# A minibinder interface on a molybdopterin synthase sulfur carrier subunit

This site posed a mixed chemical problem: exposed hydrophobic side chains on the target's strands and loops lay among charged residues and polar backbone groups. A binder had to cover the former without stripping water from the latter and leaving them unpaired.

The target was the molybdopterin synthase sulfur carrier subunit from Psychrobacter: MSITDATMDINILYFAGLADEAKCHEEKVTVRQSLSLTGLYEHLSQKHRFSRPQSQLRVAVNDYFVKWNEAIYDGDNVVFILPVAGG

The starting design was a helical minibinder of 93 residues: NKKKKKKKKSKKELIKKLMQRFRSIISMARILRRLKELDDISPEDRELLKELERMLQKEIEKFISIYYSLEEELDEEEREEAKKIMKKIIEEQ

This is the structural model for those sequences.
Amino acid sequence: MSITDATMDINILYFAGLADEAKCHEEKVTVRQSLSLTGLYEHLSQKHRFSRPQSQLRVAVNDYFVKWNEAIYDGDNVVFILPVAGG
Amino acid sequence: NKKKKKKKKSKKELIKKLMQRFRSIISMARILRRLKELDDISPEDRELLKELERMLQKEIEKFISIYYSLEEELDEEEREEAKKIMKKIIEEQ
Repeated sequence: MSITDATMDINILYFAGLADEAKCHEEKVTVRQSLSLTGLYEHLSQKHRFSRPQSQLRVAVNDYFVKWNEAIYDGDNVVFILPVAGG
Repeated sequence: NKKKKKKKKSKKELIKKLMQRFRSIISMARILRRLKELDDISPEDRELLKELERMLQKEIEKFISIYYSLEEELDEEEREEAKKIMKKIIEEQ
């Protein structure tokens, strides 16, 4: 009956510094199907108290770099990447 | 018995975390390969690629270090799985 609350499962992979902050390298989350990549990062940033804003990150879906407005679907693998300014 | 059971549970959790590192490493290696396959990579993407390659190499070194610290505690099935993992990391390079 309440089909307007449909959810999806997203597989999150964390790399390097974000994995350190999350204290894990992998996490599965259940979110509403309408949630954007930006909303997903905001949710996870609040949960893990990430130190860096979205503007410093790149994002990949299913092993391809994408724009932050890319749609995500049930079962997608999402990687948040914080490039280290190496110099 | 309780002490022994706790150690076995702790080992199992460490192996789980090792596998999560492996999946993260493999995903990053694939991302980098796809970026390298692009024609006319911009200077910004070239610098991004260099930074991500350094980060990937560091994570591979950490993974290998953790694996060897656990190798003596692995049973035969766990060792075979680890060998497949190491082979996969090499192949994705």

All structures and effects on binding described here were computed, and none was measured. Each variant was made from the running best and compared with it, and mutations always refer to the binder.

## The polar rim and the hydrophobic center

The first variant, R34N, was predicted to bind more tightly and became the running best. On binder helix 1, arginine had formed a salt bridge with target D63 and a hydrogen bond to target Y64. Asparagine still lay against Y64 but hydrogen-bonded to the backbone of D63. A short amide may have suited this loop because it has less flexibility to lose on binding.

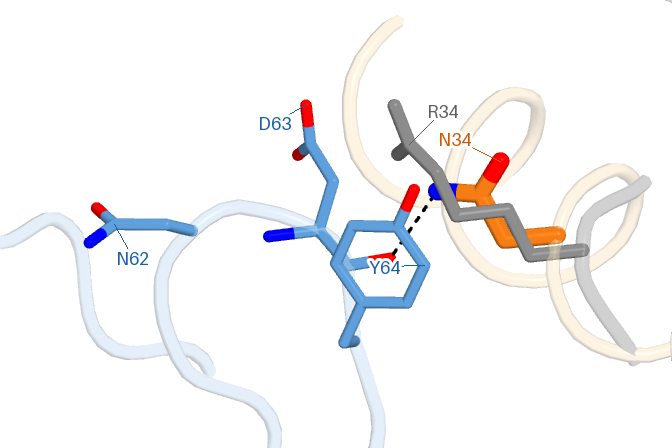
R34N beside target D63 and Y64, with the old side chain in gray, the new one in orange and target residues in blue. Throughout, dashed lines are the polar contacts of just the one model drawn; the text goes by what most predictions agree on, which may be fewer bonds.

For Q20F, L48Y and E59Y together, the predicted effect was strongly negative. The binder shifted: F20 left target E26 for a stretch including target A19 and H25, and Y59 lost target F15 and A16, although Y48 added target I81 to leucine's contacts. Binder R23 lost its salt bridge to target E26, and binder S24 its hydrogen bond to the backbone of target Y14. The added bulk may have displaced the helices, but no single ring could be blamed.

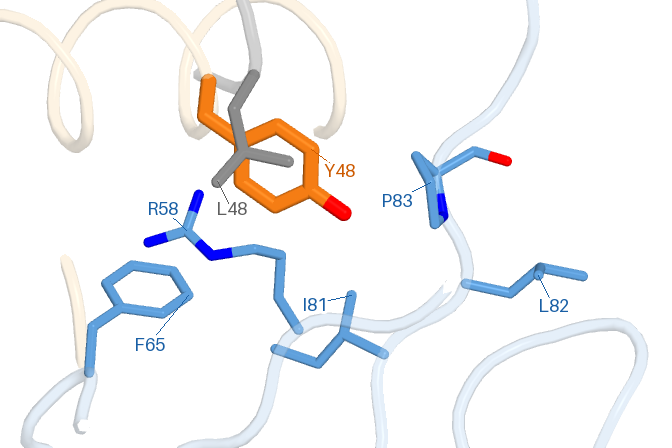
L48Y with target R58, F65, I81, L82 and P83.

L52T alone was expected to reduce affinity sharply. From helix 2, leucine had rested on target F65, I81 and P83, whereas threonine only grazed I81. Binder M55 also lost contact with target P83. Threonine was probably too short and too polar to cover this hydrophobic patch.

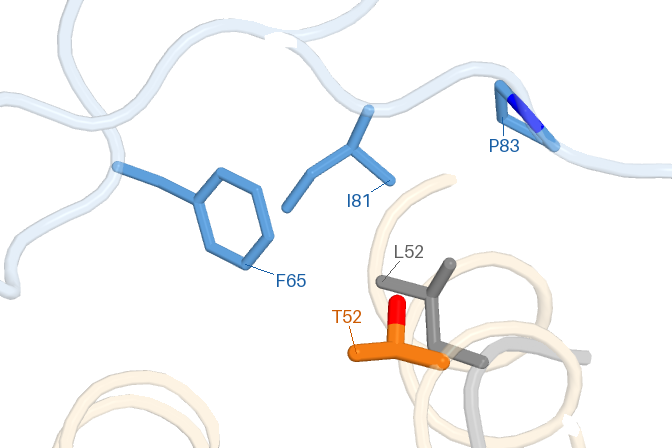
L52T with target F65, I81 and P83.

The pair Q20A and L35F was computed to be favorable, and both mutations were carried forward. Both helix 1 positions kept their partners, target E26 for position 20 and target F65 for position 35, while binder L48 lost contact with F65. Aromatic packing between the two phenylalanines was a plausible benefit, but the contacts did not establish which mutation helped.

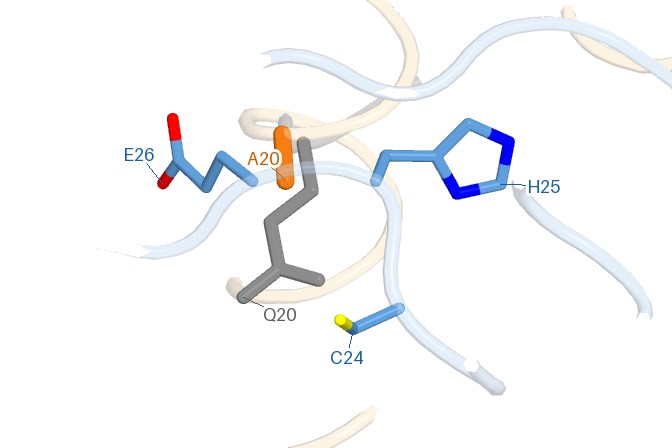
Q20A with target C24, H25 and E26.

A variant combining M28Q, L56V and E59K was predicted to bind far more weakly, and no reliable bound arrangement emerged. All three original binder residues had touched target F15, with M28 also reaching target I81 and E59 reaching target A16. Adding polarity, shortening a leucine and reversing a charge around one aromatic ring may have been too much at once.

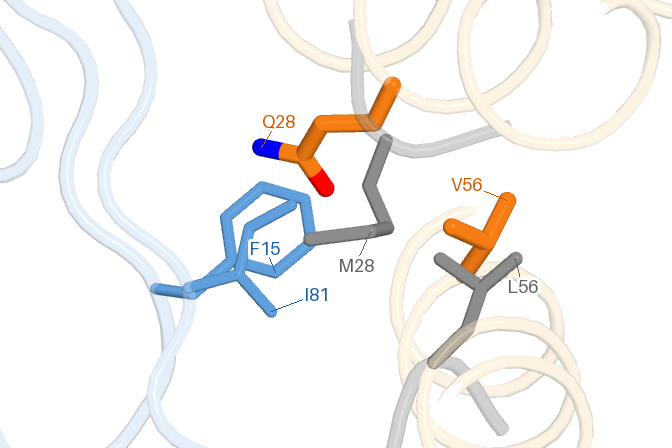
M28Q and L56V with target F15 and I81.

## The edges of the helical face

E51K left predicted affinity essentially unchanged and was not kept. The helix 2 glutamate had lain against target V84 and A85, while lysine only brushed V84. Indifference to a charge reversal suggested a peripheral, solvent-exposed position.

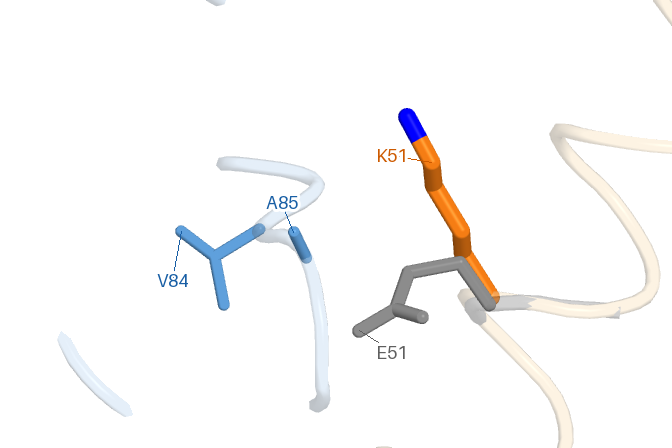
E51K with target V84 and A85.

Together, A20S, M28L and I31S were computed to be unfavorable. Binder S20 added a contact with target H25, and L28 retained methionine's partners, target F15 and I81. Serine at position 31 kept target D63 and F65 but lost target A60 and V79, and binder S24 lost its hydrogen bond. A gap where isoleucine had sat was a likely cause, although this was not tested separately.

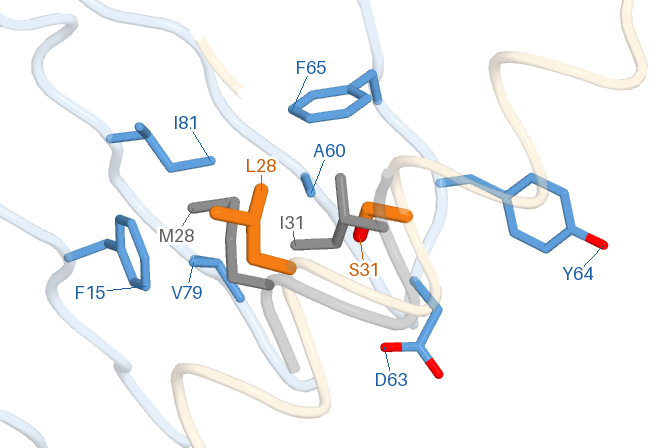
I31S and M28L with target F15, A60, D63, F65, V79 and I81.

The single mutation R23I was expected to reduce affinity. It exchanged a salt bridge from helix 1 to target E26 for nonpolar contact with target L13. The new packing apparently did not make up for leaving the carboxylate without its positive partner.

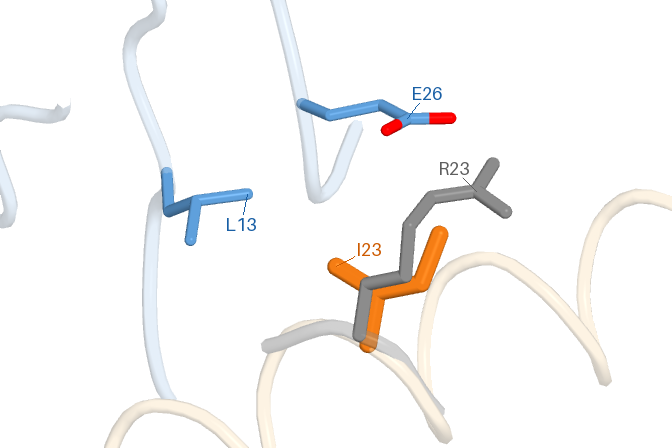
R23I with target L13 and E26.

The predicted effect of N34F with L48R was strongly negative, and the binder could not be placed with confidence. Phenylalanine could not reproduce asparagine's hydrogen bond to the backbone of target D63. Arginine replaced a leucine that had touched target R58 and P83, potentially bringing like charges together. Either mutation could have been responsible.

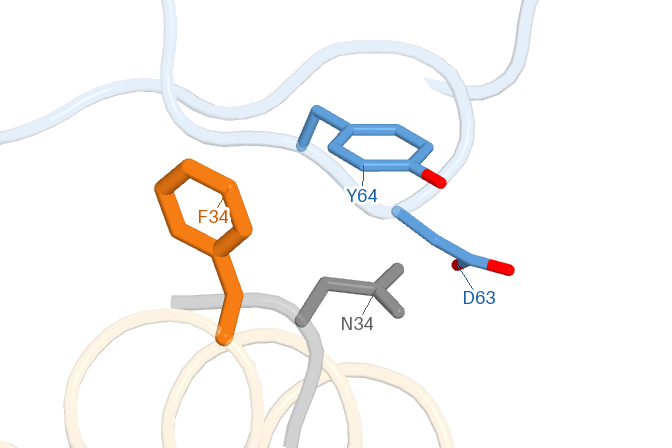
N34F with target D63 and Y64, with the variant laid onto the earlier design's pose.

A20Q, S24V and E51K in combination were computed to be about neutral. Binder Q20 stayed against target E26. V24 gave up the hydrogen bond to target Y14 but gained packing on target L13 and F15, while K51 hydrogen-bonded to the backbone of target V84. These gains and losses may have balanced, and the running best stood.

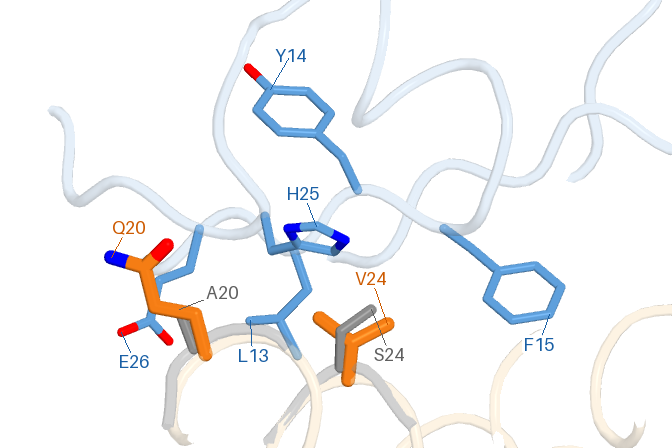
S24V and A20Q with target L13, Y14, F15, H25 and E26.

## Helix 2 and the target's C-terminal loop

The variant carrying E51F and L56F was predicted to bind more weakly. Binder F51 spread across target L82, P83 and V84, but F56 found no stable partner, whereas leucine had touched target F15. Binder L52 also lost target P83. Extra coverage of the loop may have failed to offset poorer packing nearer the center.

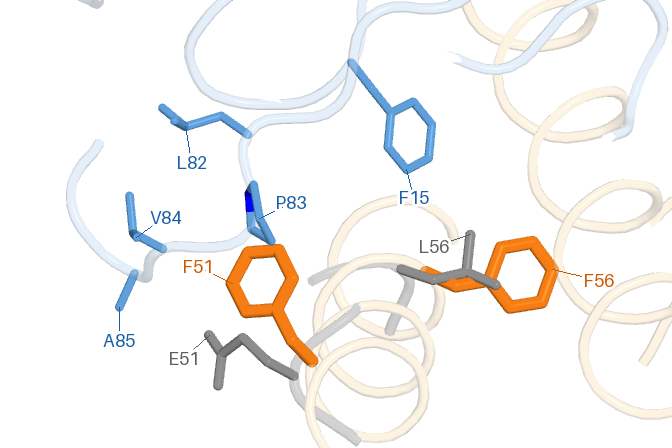
E51F and L56F with target F15, L82, P83, V84 and A85.

L48Y, E59Q and I85R together were expected to enhance affinity, and all three entered the running best. Leucine 48 had touched target R58 and P83; tyrosine lay against R58, F65 and V84 and hydrogen-bonded to the backbone of target L82. Binder Q59 retained target F15 and A16, and position 85, on helix 3, had no lasting target contact before or after. Binder S27 also gained a hydrogen bond to target D63.

Tyrosine's combination of ring and hydroxyl offered the clearest explanation, although its contribution was not isolated. Its presence here also suggested that the earlier variant containing L48Y had suffered from the accompanying mutations.

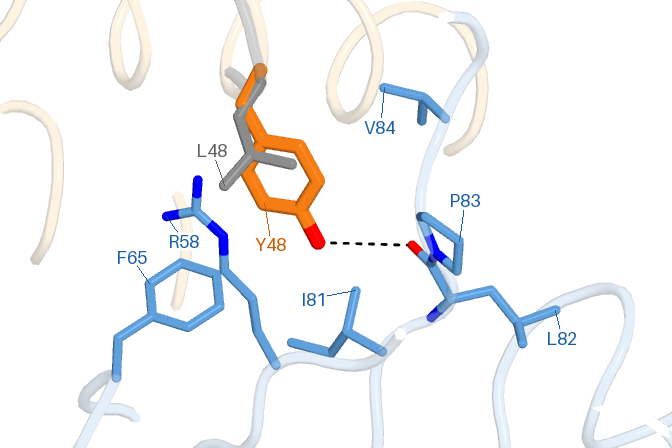
L48Y with target R58, F65, I81, L82, P83 and V84.

With S24I, P43K and E51K, predicted binding hardly changed, and none was kept. Binder I24 traded serine's hydrogen bond for packing on target L13, Y14, F15 and V79, while keeping H25. K51 stayed on target V84, position 43 remained without a stable target contact, and binder Y48 lost target F65. The wider nonpolar coverage brought no evident net benefit.

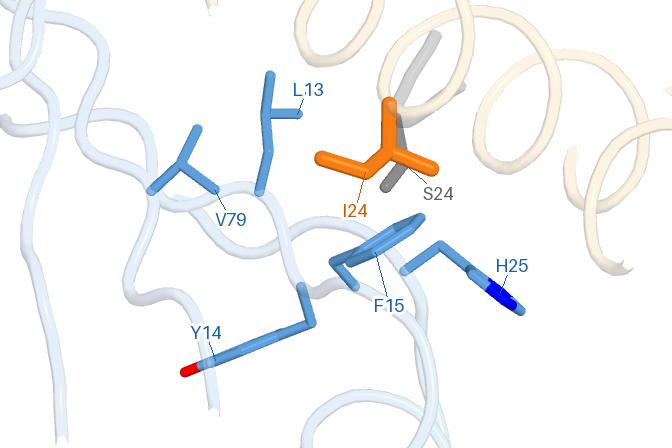
S24I with target L13, Y14, F15, H25 and V79.

## The strand face and its flanking loops

The combination of I31L, E51V and M55H was computed to be highly unfavorable. Leucine at position 31 gained target Y64 but lost the strand residues V79 and I81 that isoleucine had reached. Binder V51 kept target V84, while H55 kept target F15 and lost A16. Altered branching at position 31 or a polar ring at position 55 could each have spoiled the hydrophobic fit.

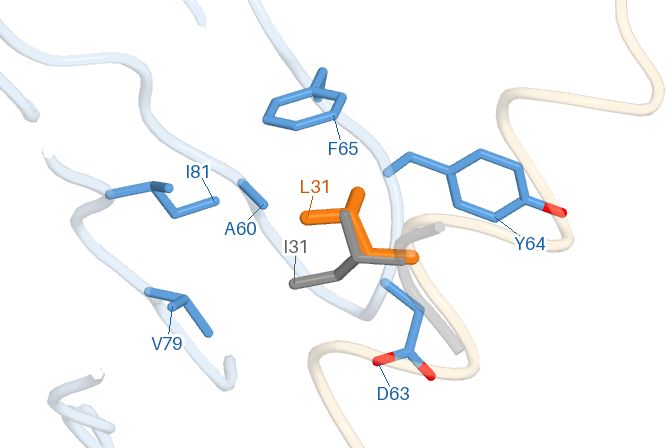
I31L with target A60, D63, Y64, F65, V79 and I81.

K11R, R21F and Q59E had no appreciable predicted effect as a group and were set aside. Binder position 11 made no lasting target contact, F21 lay on target H25 as arginine had, and E59 kept target F15 and A16. Binder S24 lost its hydrogen bond without an evident net cost. The result hinted that E59Q had contributed little to the earlier gain.

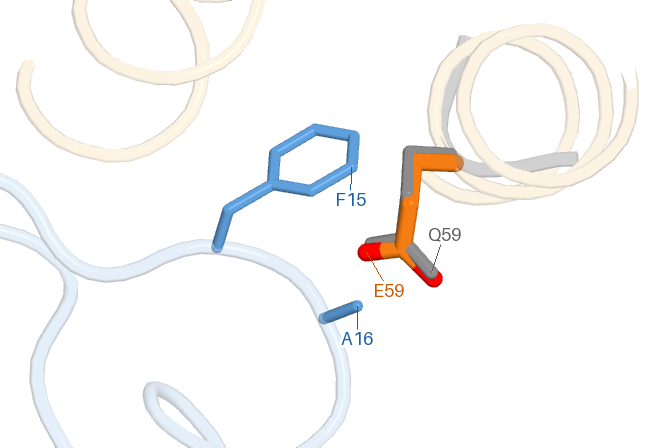
Q59E with target F15 and A16.

N34F on its own was predicted to bind much more weakly, again with no dependable model of the complex. This mutation was therefore damaging even without L48R. Arginine and asparagine had both hydrogen-bonded to the target's D63–Y64 loop, so the likely problem was a rigid, nonpolar ring where the target offered polar partners.

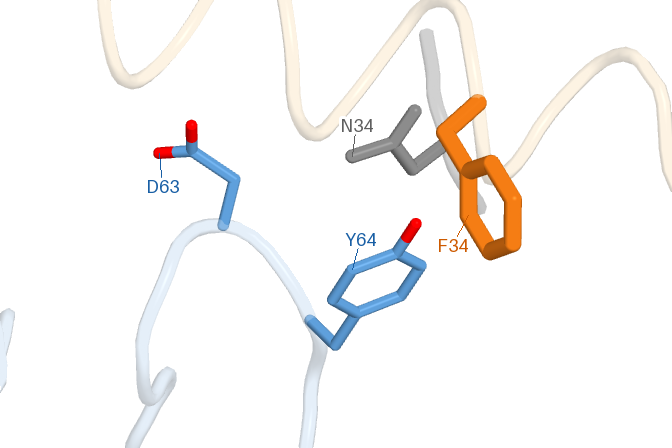
N34F with target D63 and Y64.

S24I alone was computed to be roughly neutral and was not adopted. Isoleucine again replaced the hydrogen bond to target Y14 with broad packing that included target L13, F15 and V79, while binder M55 and Q59 lost target A16. Hydrophobic contact seemed able to substitute for the hydrogen bond here.

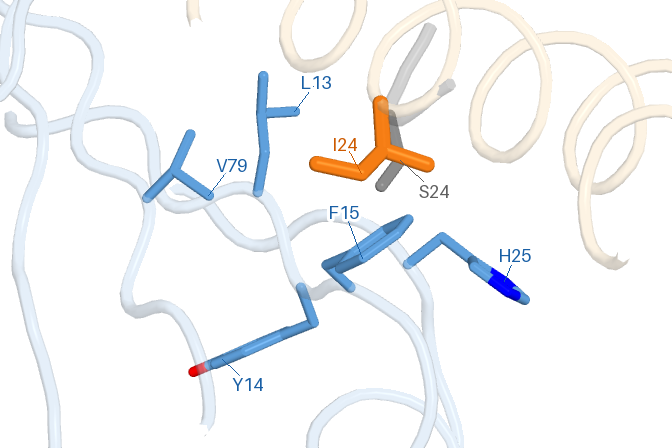
S24I with target L13, Y14, F15, H25 and V79.

For S24A with I25V, the predicted effect was large and negative. Alanine kept only target H25, providing neither serine's hydrogen bond nor the packing of valine or isoleucine. Binder Y48 also lost its hydrogen bond to target L82. Position 25 only skimmed target F15 before and after, but its shortening may have disturbed the binder's own packing, so the cause remained uncertain.

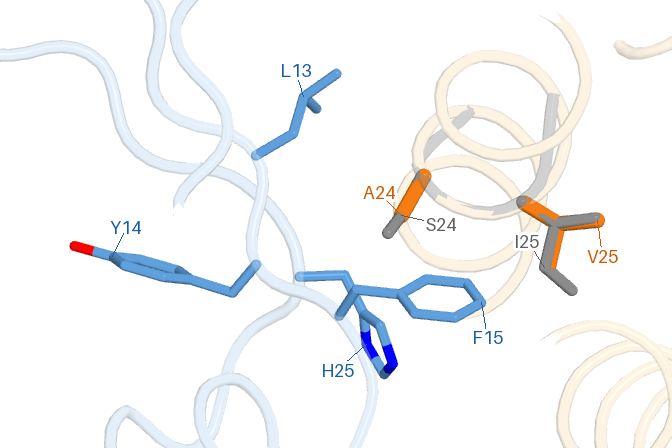
S24A and I25V with target L13, Y14, F15 and H25.

## What the target wants from a binder

The best design overall carried Q20A, R34N, L35F, L48Y, E59Q and I85R. It had a confidently modelled interface and was predicted to bind far more tightly than the starting design.

Its sequence was: NKKKKKKKKSKKELIKKLMARFRSIISMARILRNFKELDDISPEDREYLKELERMLQKQIEKFISIYYSLEEELDEEEREEAKKRMKKIIEEQ

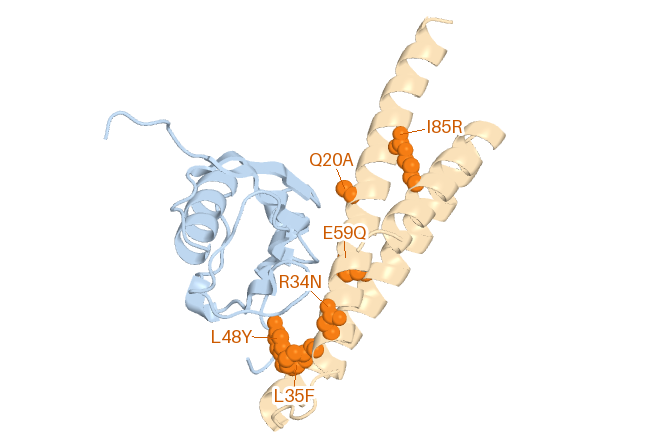
The final complex, with the target in pale blue, the binder in pale orange and side chains that differ from the start as orange spheres.

The predictions favored a well-fitted hydrophobic center, with binder M28, I31, F35, L52, M55 and L56 covering target F15, A60, F65, V79 and I81. Leucine at position 52 had direct support, while the evidence for the others came from combined mutations.

Around that center, the predictions favored specific polar partners: binder R23 for target E26, a short amide at position 34 for the backbone of target D63, and probably tyrosine at position 48 for the backbone of target L82. Binder S27 and D45 also paired with target D63 and R58, respectively, but were never varied. Position 24 accepted either serine or a branched hydrophobic residue, and positions 21 and 51 appeared tolerant.

The clearest things to avoid, by these predictions, were phenylalanine at position 34, a short polar residue at position 52 and loss of the salt bridge at position 23. Variants that shortened, reshaped or added polarity to central side chains also fared poorly, as did the one pairing alanine at position 24 with valine at position 25.